# Shaping a nanobody against a YhcG N-terminal domain protein

The target is a bacterial protein containing a YhcG N-terminal domain, and the sequence used may cover just one domain. The binding site spans several helices and nearby loops, mixing charged and hydrophobic side chains.

Target: MQIQRQNLYTKVIELLNQARQNVTQTINNAMATAYFEIGRMIIEEEQQGKERAEYGKQILNELSERLVVELGKGFSKRNLEQMRQFYLTYSIAQTVSAQFKLTWSHYLKLMRIKDLNERNFYEIEALKNNWSLRELQRQYDSALYTRLTLSKNKKEILSRCM

Starting nanobody: DVQLVESGGGLVHPGGSLRLSCAASGRTSRTYMMGWFRQAPGKDREFVAAIWFSRDYTYYADSVQGRFTISRDNDKNSVYLQMNSLKPEDTAVYYCAAEEKRSSPVIGRVNYYWGRGTQVTVSS

Folding the sequences together gives this model.
Amino acid sequence: MQIQRQNLYTKVIELLNQARQNVTQTINNAMATAYFEIGRMIIEEEQQGKERAEYGKQILNELSERLVVELGKGFSKRNLEQMRQFYLTYSIAQTVSAQFKLTWSHYLKLMRIKDLNERNFYEIEALKNNWSLRELQRQYDSALYTRLTLSKNKKEILSRCM
Amino acid sequence: DVQLVESGGGLVHPGGSLRLSCAASGRTSRTYMMGWFRQAPGKDREFVAAIWFSRDYTYYADSVQGRFTISRDNDKNSVYLQMNSLKPEDTAVYYCAAEEKRSSPVIGRVNYYWGRGTQVTVSS
Repeated sequence: MQIQRQNLYTKVIELLNQARQNVTQTINNAMATAYFEIGRMIIEEEQQGKERAEYGKQILNELSERLVVELGKGFSKRNLEQMRQFYLTYSIAQTVSAQFKLTWSHYLKLMRIKDLNERNFYEIEALKNNWSLRELQRQYDSALYTRLTLSKNKKEILSRCM
Repeated sequence: DVQLVESGGGLVHPGGSLRLSCAASGRTSRTYMMGWFRQAPGKDREFVAAIWFSRDYTYYADSVQGRFTISRDNDKNSVYLQMNSLKPEDTAVYYCAAEEKRSSPVIGRVNYYWGRGTQVTVSS
């Protein structure tokens, strides 16, 4: 009797946690997808005005001024530059998922990782383990990817000596 | 839509150089980026280099930074990969890829058109 009720409580808790996580990931995907597409639109506009050296800088200034008036904070020139970089960075990624399931803040940190394989590793681990932004930073600072790469190379060296 | 044809692959000694070319044809007015990927036997396809046509933004895999240079020819819709200081680990089939502008918003990241690939072998 007690074990049967504990199974119910566990199943209900797991269901609710999964539902909450799904909502969070859906919101994350909607927002990150919008920022990706804004980055694409900036690049496409730059291509159309490519003959003018200052066109790209002027576009971001004008877009930022307009968006801040219409939508408020969050559309500084700096943040638009980051959206452009987000598009450049993730348009070339061989992705595990078609969707962006992490927060914008996670992607801002991930974009600083130059190596594509390392960046993909941390994205996958952060999603799989539900890492907060702080946990992502901690794992990156502790060089998890490098340690796993060195461990794999050690196994390869040992197998050759056999 | 867009067809991509690679050329310039071959056999070269370590430390040597090769220049790959990728010619794009078809509906190329919708192409915003082209790049190179490679796949060694038994490994996943990996990114090598990309160039965006708007302001010639470039991006390189860390493993090739400083040795490879991507460039393009505006008049011929062609992209080139100059590969210097080649190493045996650069041995792979090299694929040209192109991003296409979509006519409407699409959920997800990027679709690519792919070429058939050209073999690069770096061996003594």

Both chains are numbered sequentially, without an antibody numbering scheme. All structures and binding effects here are computed, not measured. Each step mutates the running best and is compared with it.

## Step 1: M33R

After M33R, the binder is predicted to hold the target more loosely than the running best does. Met33, in CDR1, only grazes the target's Ser91, and the arginine variant has no reliable modelled pose. A long, charged side chain may be hard to accommodate here.

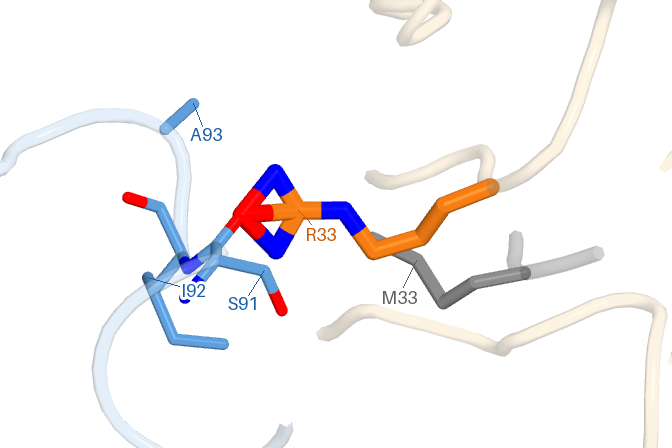
M33R beside target Ser91, Ile92 and Ala93, with the old side chain gray, the new one orange and target residues blue. The close-ups each come from a single predicted structure, whose polar contacts are dashed; some don't hold up in repeat predictions, and the text doesn't count them.

## Step 2: S54Y

Once S54Y is made, the predicted interaction is undermined. Ser54, in CDR2, nestles against the target's Glu46 and Gln47. With tyrosine the binder cannot be placed with confidence, perhaps because the ring needs too much room.

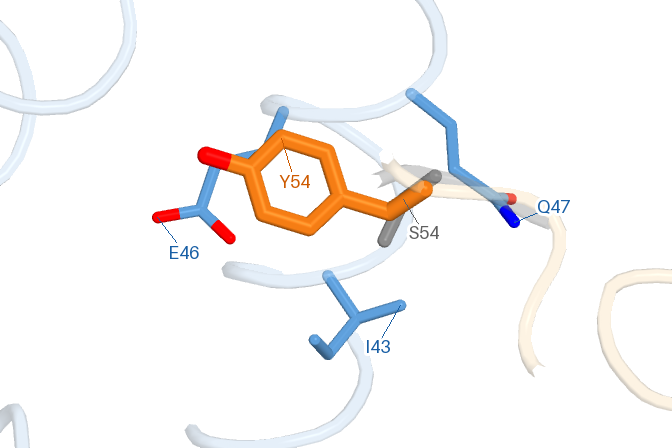
S54Y with target Ile43, Glu46 and Gln47.

## Step 3: R109M

Once R109M is introduced, the nanobody becomes a weaker binder in the model. Arg109, in CDR3, lies against the target's Tyr90 and Phe100 and forms a salt bridge with Glu123. Methionine cannot make that bridge, though the variant's uncertain pose leaves the cause open.

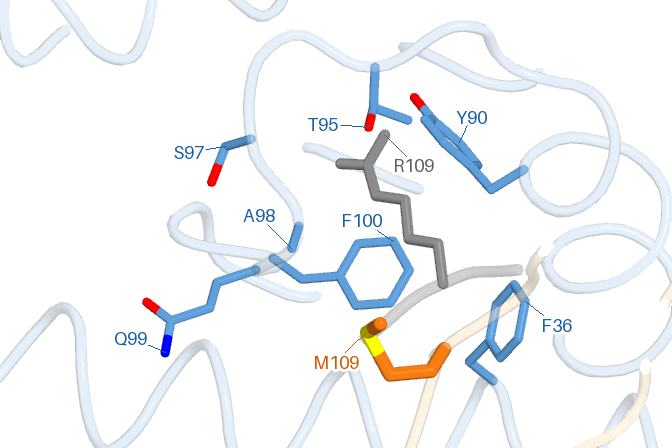
R109M laid onto the earlier design's pose, with target residues including Phe36, Tyr90 and Phe100.

## Step 4: S54M

With S54M, the binder likely ranks below the running best in predicted affinity. Methionine is more flexible than tyrosine, yet it too yields no dependable pose. Both results suggest that the spot beside the target's Glu46 and Gln47 suits a small, polar residue.

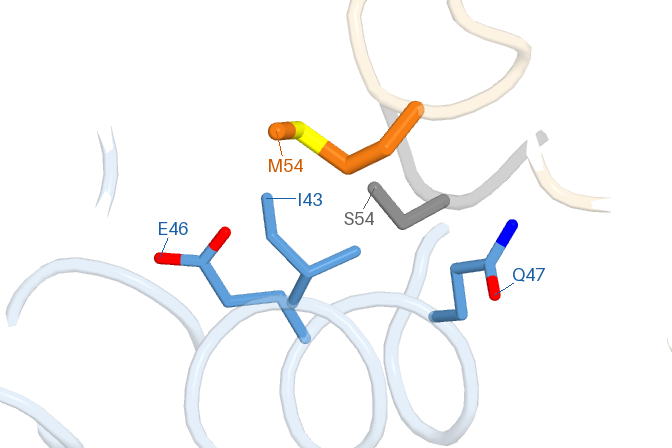
S54M with target Ile43, Glu46 and Gln47.

## Step 5: Y32W

If we introduce Y32W, we see looser predicted binding. Tyr32, in CDR1, rests on the target's Glu44 and Gln47. Tryptophan is bulkier and lacks the hydroxyl, and either difference could explain why the modelled complex becomes uncertain.

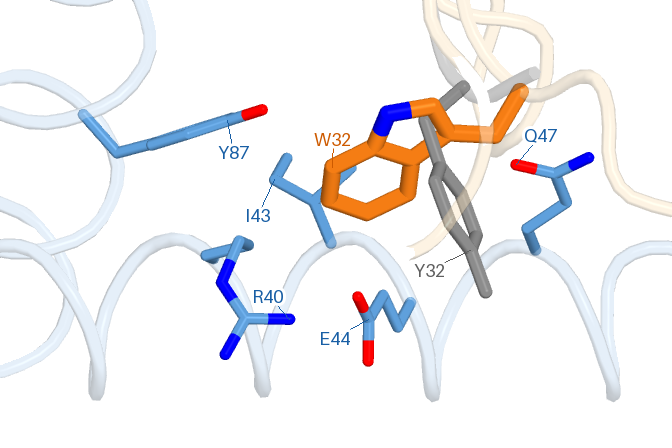
Y32W with target Arg40, Ile43, Glu44, Gln47 and Tyr87.

## Step 6: Y57D

After Y57D, the binder is expected to hold the target more tightly than the running best does. Tyr57, in CDR2, packs against the target's Ile43 and Leu88. Aspartate keeps the Leu88 contact and adds a salt bridge to Arg84, which the binder's Ser54 and Arg55 now also engage. This polar network apparently outweighs lost packing on the target's Phe36, Tyr87 and Leu116. Y57D is carried forward.

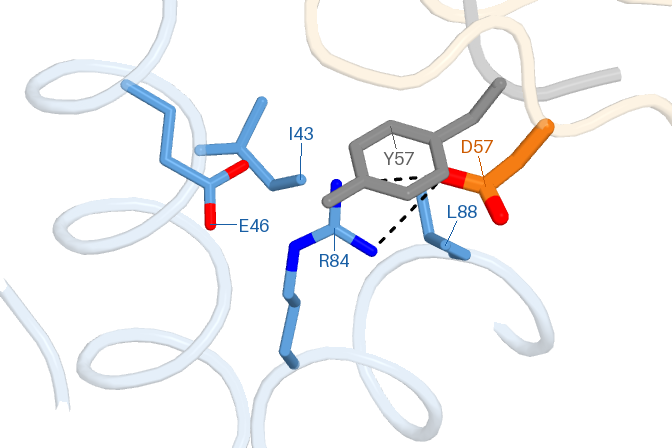
Y57D with target Ile43, Glu46, Arg84 and Leu88.

## Step 7: T58I

Once T58I is made, the modelled interaction is strengthened. Neither threonine nor isoleucine makes lasting contact with the target from this CDR2 position, so the effect is probably indirect. The neighboring Tyr59 trades its hydrogen bond to the target's Arg119 for one to Gln85 and gains packing on Leu88. T58I stays.

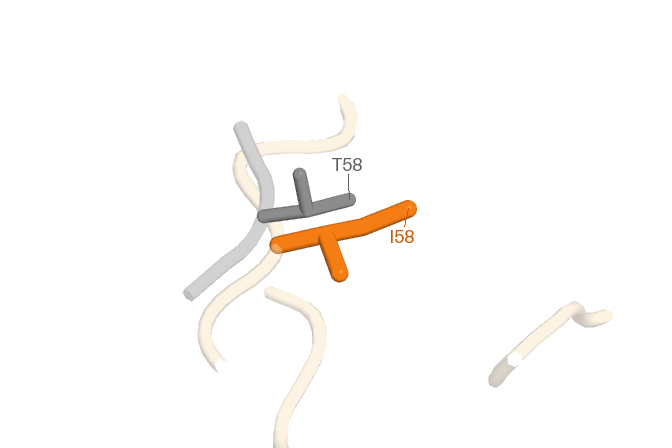
T58I, with no target residue close enough to draw.

## Step 8: T31N

Once T31N is introduced, the nanobody becomes a weaker predicted binder. Thr31, in CDR1, brushes the target's Gln47, while asparagine makes no consistent contact. In CDR3, Lys101 loses its packing on the target's Glu44, and Ile107 loses Thr33. Position 31 may therefore help set the loops' arrangement.

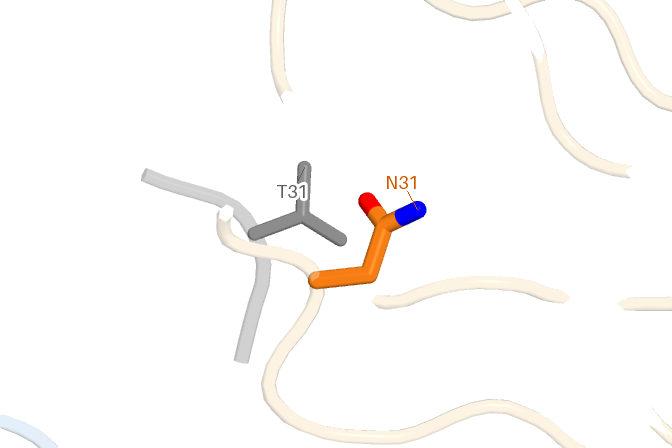
T31N, with no target residue near enough to show.

## Step 9: T31R+V110N

With T31R+V110N, the binder likely ranks far below the running best in predicted affinity. Beforehand, Thr31 skims the target's Gln47 and Val110, in CDR3, sits against Ser91. Afterwards no trustworthy pose emerges. One mutation adds bulk and charge and the other makes a hydrophobic position polar, but their effects cannot be separated.

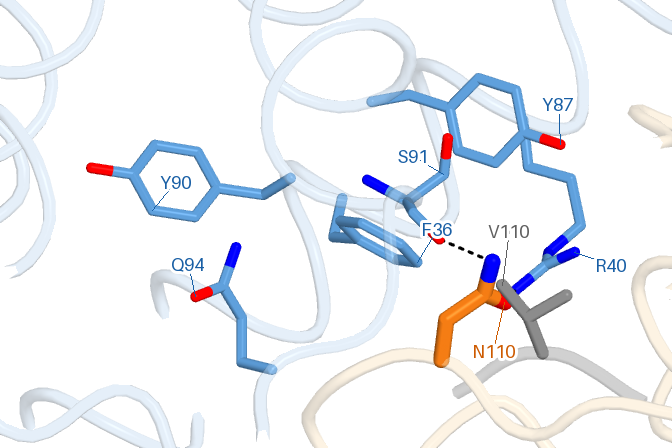
V110N with target residues including Phe36, Ser91 and Gln94.

## Step 10: Y59K

If we introduce Y59K, we see tighter computed binding. Tyr59, in CDR2, hydrogen-bonds to the target's Gln85 and packs on Leu88 and Ile92. Lysine instead donates hydrogen bonds to the backbone of Leu88 and Thr89, despite the like charge of the target's Arg119 nearby. The binder's Trp52 also gains packing on Ile43 and a hydrogen bond to Tyr87, while its Phe53 reaches Gln47. The benefit may lie in this wider reseating of CDR2. Y59K joins the running best.

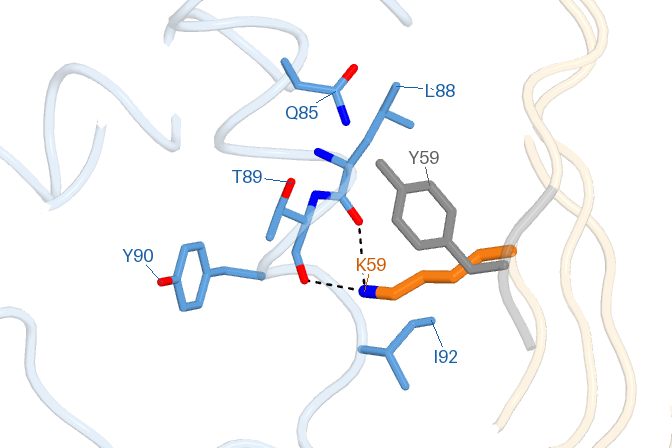
Y59K with target Gln85, Leu88, Thr89 and Ile92.

## Step 11: E99M

After E99M, the binder is predicted to hold the target far more loosely than the running best does. Glu99, in CDR3, forms a salt bridge with the target's Arg40 and a hydrogen bond with Tyr87. Methionine makes neither, only grazing Tyr87 and Ser91, and several CDR2 contacts from step 10 disappear. Removing the negative charge near Arg40 is a plausible cause.

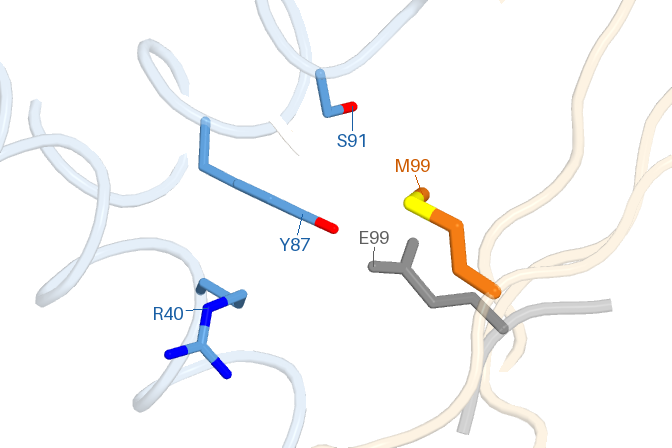
E99M with target Arg40, Tyr87 and Ser91.

## Step 12: E99D+R109S

Once E99D+R109S is made, the predicted interaction is strengthened. The shorter Asp99 keeps the charge but only lightly touches the target's Arg40 and Tyr87, so glutamate's bonds are not indispensable. Arg109 has by now shifted and merely grazes Arg40, whereas Ser109 hydrogen-bonds to it through its own backbone and removes a positive charge from its vicinity.

The binder's Tyr32 gains packing on Tyr87, and its framework Asp62 engages Leu116 and the Asn117 backbone, although the same CDR2 contacts are lost as in step 11. Neither mutation can be credited alone, and both are kept.

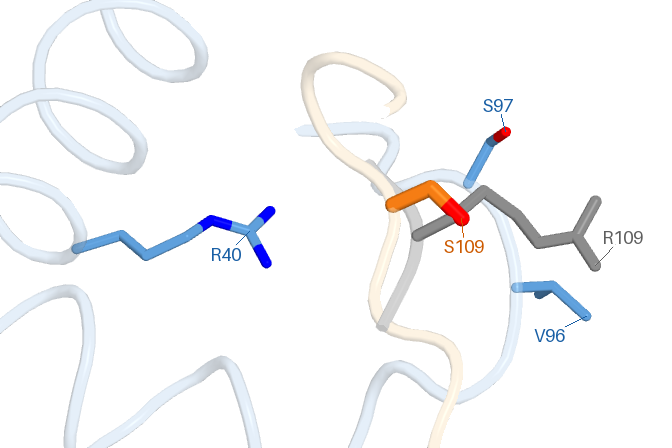
R109S with target Arg40, Val96 and Ser97.

## Step 13: Y32T

Once Y32T is introduced, the nanobody is expected to be a weaker binder. Tyr32 now covers the target's Ile43, Glu44, Gln47 and Tyr87, and hydrogen-bonds to the last. Threonine scarcely reaches Glu44. The binder's Asp99 picks up a hydrogen bond to Tyr87, but its Trp52 loses packing there. Together with Y32W, this suggests that tyrosine's size and hydroxyl suit the site.

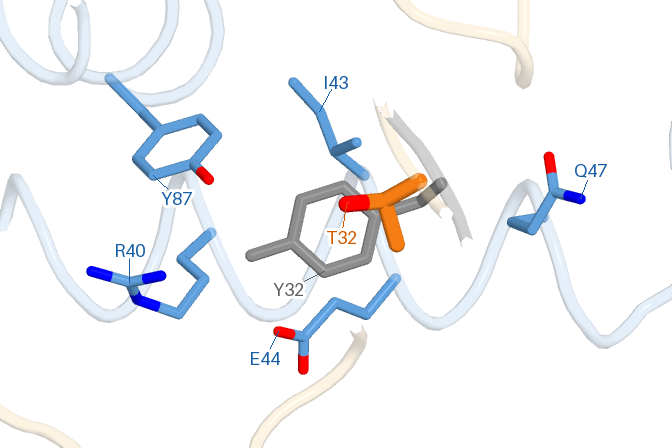
Y32T with target Arg40, Ile43, Glu44, Gln47 and Tyr87.

## Step 14: R55S+K59R

With R55S+K59R, the binder likely ranks far below the running best in modelled affinity. Arg55, in CDR2, forms salt bridges with the target's Glu46 and Glu81 and lies along Arg84 despite their like charges. Lys59 now rests on Leu88. The variant has no reliable pose. Serine cannot form those bridges, but the bulkier arginine at 59 could also contribute.

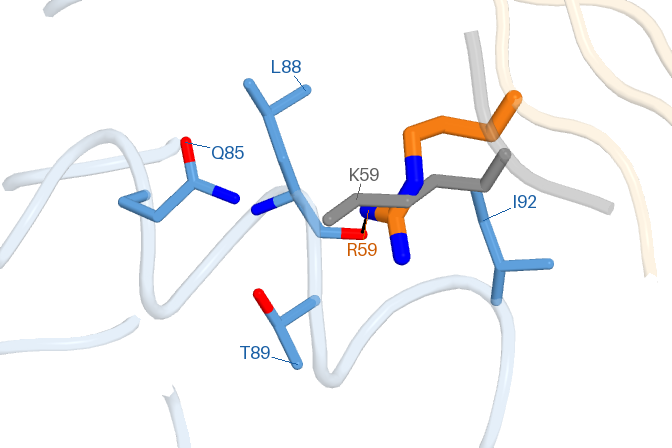
K59R with target Gln85, Leu88, Thr89 and Ile92.

## Step 15: R55G

If we introduce R55G, we see much looser predicted binding. Glycine loses both salt bridges and makes only faint contact with the target's Arg84. The binder's Phe53 also loses its backbone hydrogen bond to Lys50, and Ser54 its bonds to Glu46 and Arg84. Arg55 thus seems to anchor CDR2, and its removal could suffice to explain step 14.

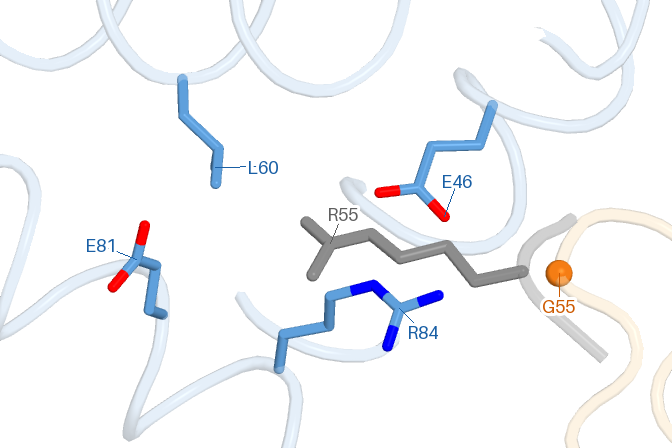
R55G with target Glu46, Leu60, Glu81 and Arg84.

## What the target wants

The best design comes from step 12 and carries Y57D+T58I+Y59K+E99D+R109S. It is predicted to bind far better than the starting nanobody, with a confidently modelled interface.

Final nanobody: DVQLVESGGGLVHPGGSLRLSCAASGRTSRTYMMGWFRQAPGKDREFVAAIWFSRDDIKYADSVQGRFTISRDNDKNSVYLQMNSLKPEDTAVYYCAADEKRSSPVIGSVNYYWGRGTQVTVSS

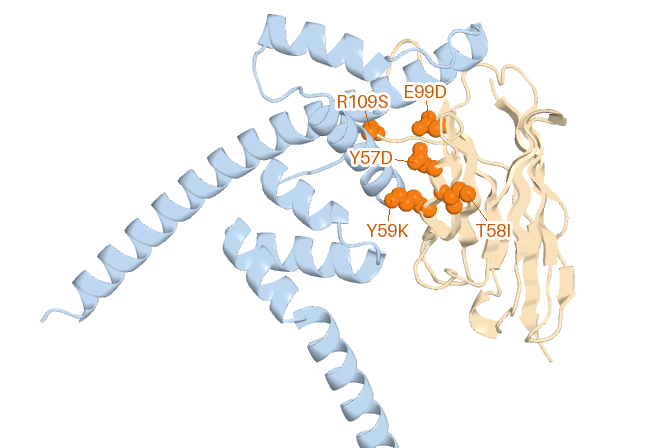
The final complex, with the target pale blue, the binder pale orange and side chains that differ from the start as orange spheres.

The predictions favor a CDR2 that complements the target's charges: Arg55 for Glu46 and Glu81, Asp57 for Arg84, and a small Ser54 hydrogen-bonding to Glu46 and Arg84. They prefer lysine to tyrosine at binder position 59, beside the target's Leu88, and isoleucine to threonine at 58, probably for indirect reasons.

Aromatic side chains supply much of the packing. The binder's Tyr32 covers the target's Ile43, Glu44, Gln47 and Tyr87, while its Trp52, never mutated here, rests on Tyr87, Leu88 and Ile92. In CDR3, the favored combination is Asp99 with Ser109 near the target's Arg40, while Val110 packs against Phe36, Ser91 and Gln94.

The predictions discourage bulk at binder position 54, loss of Arg55, tryptophan or threonine at 32, and methionine in place of Glu99 or Arg109. They also disfavor T31N and M33R, so even residues with little direct contact deserve care.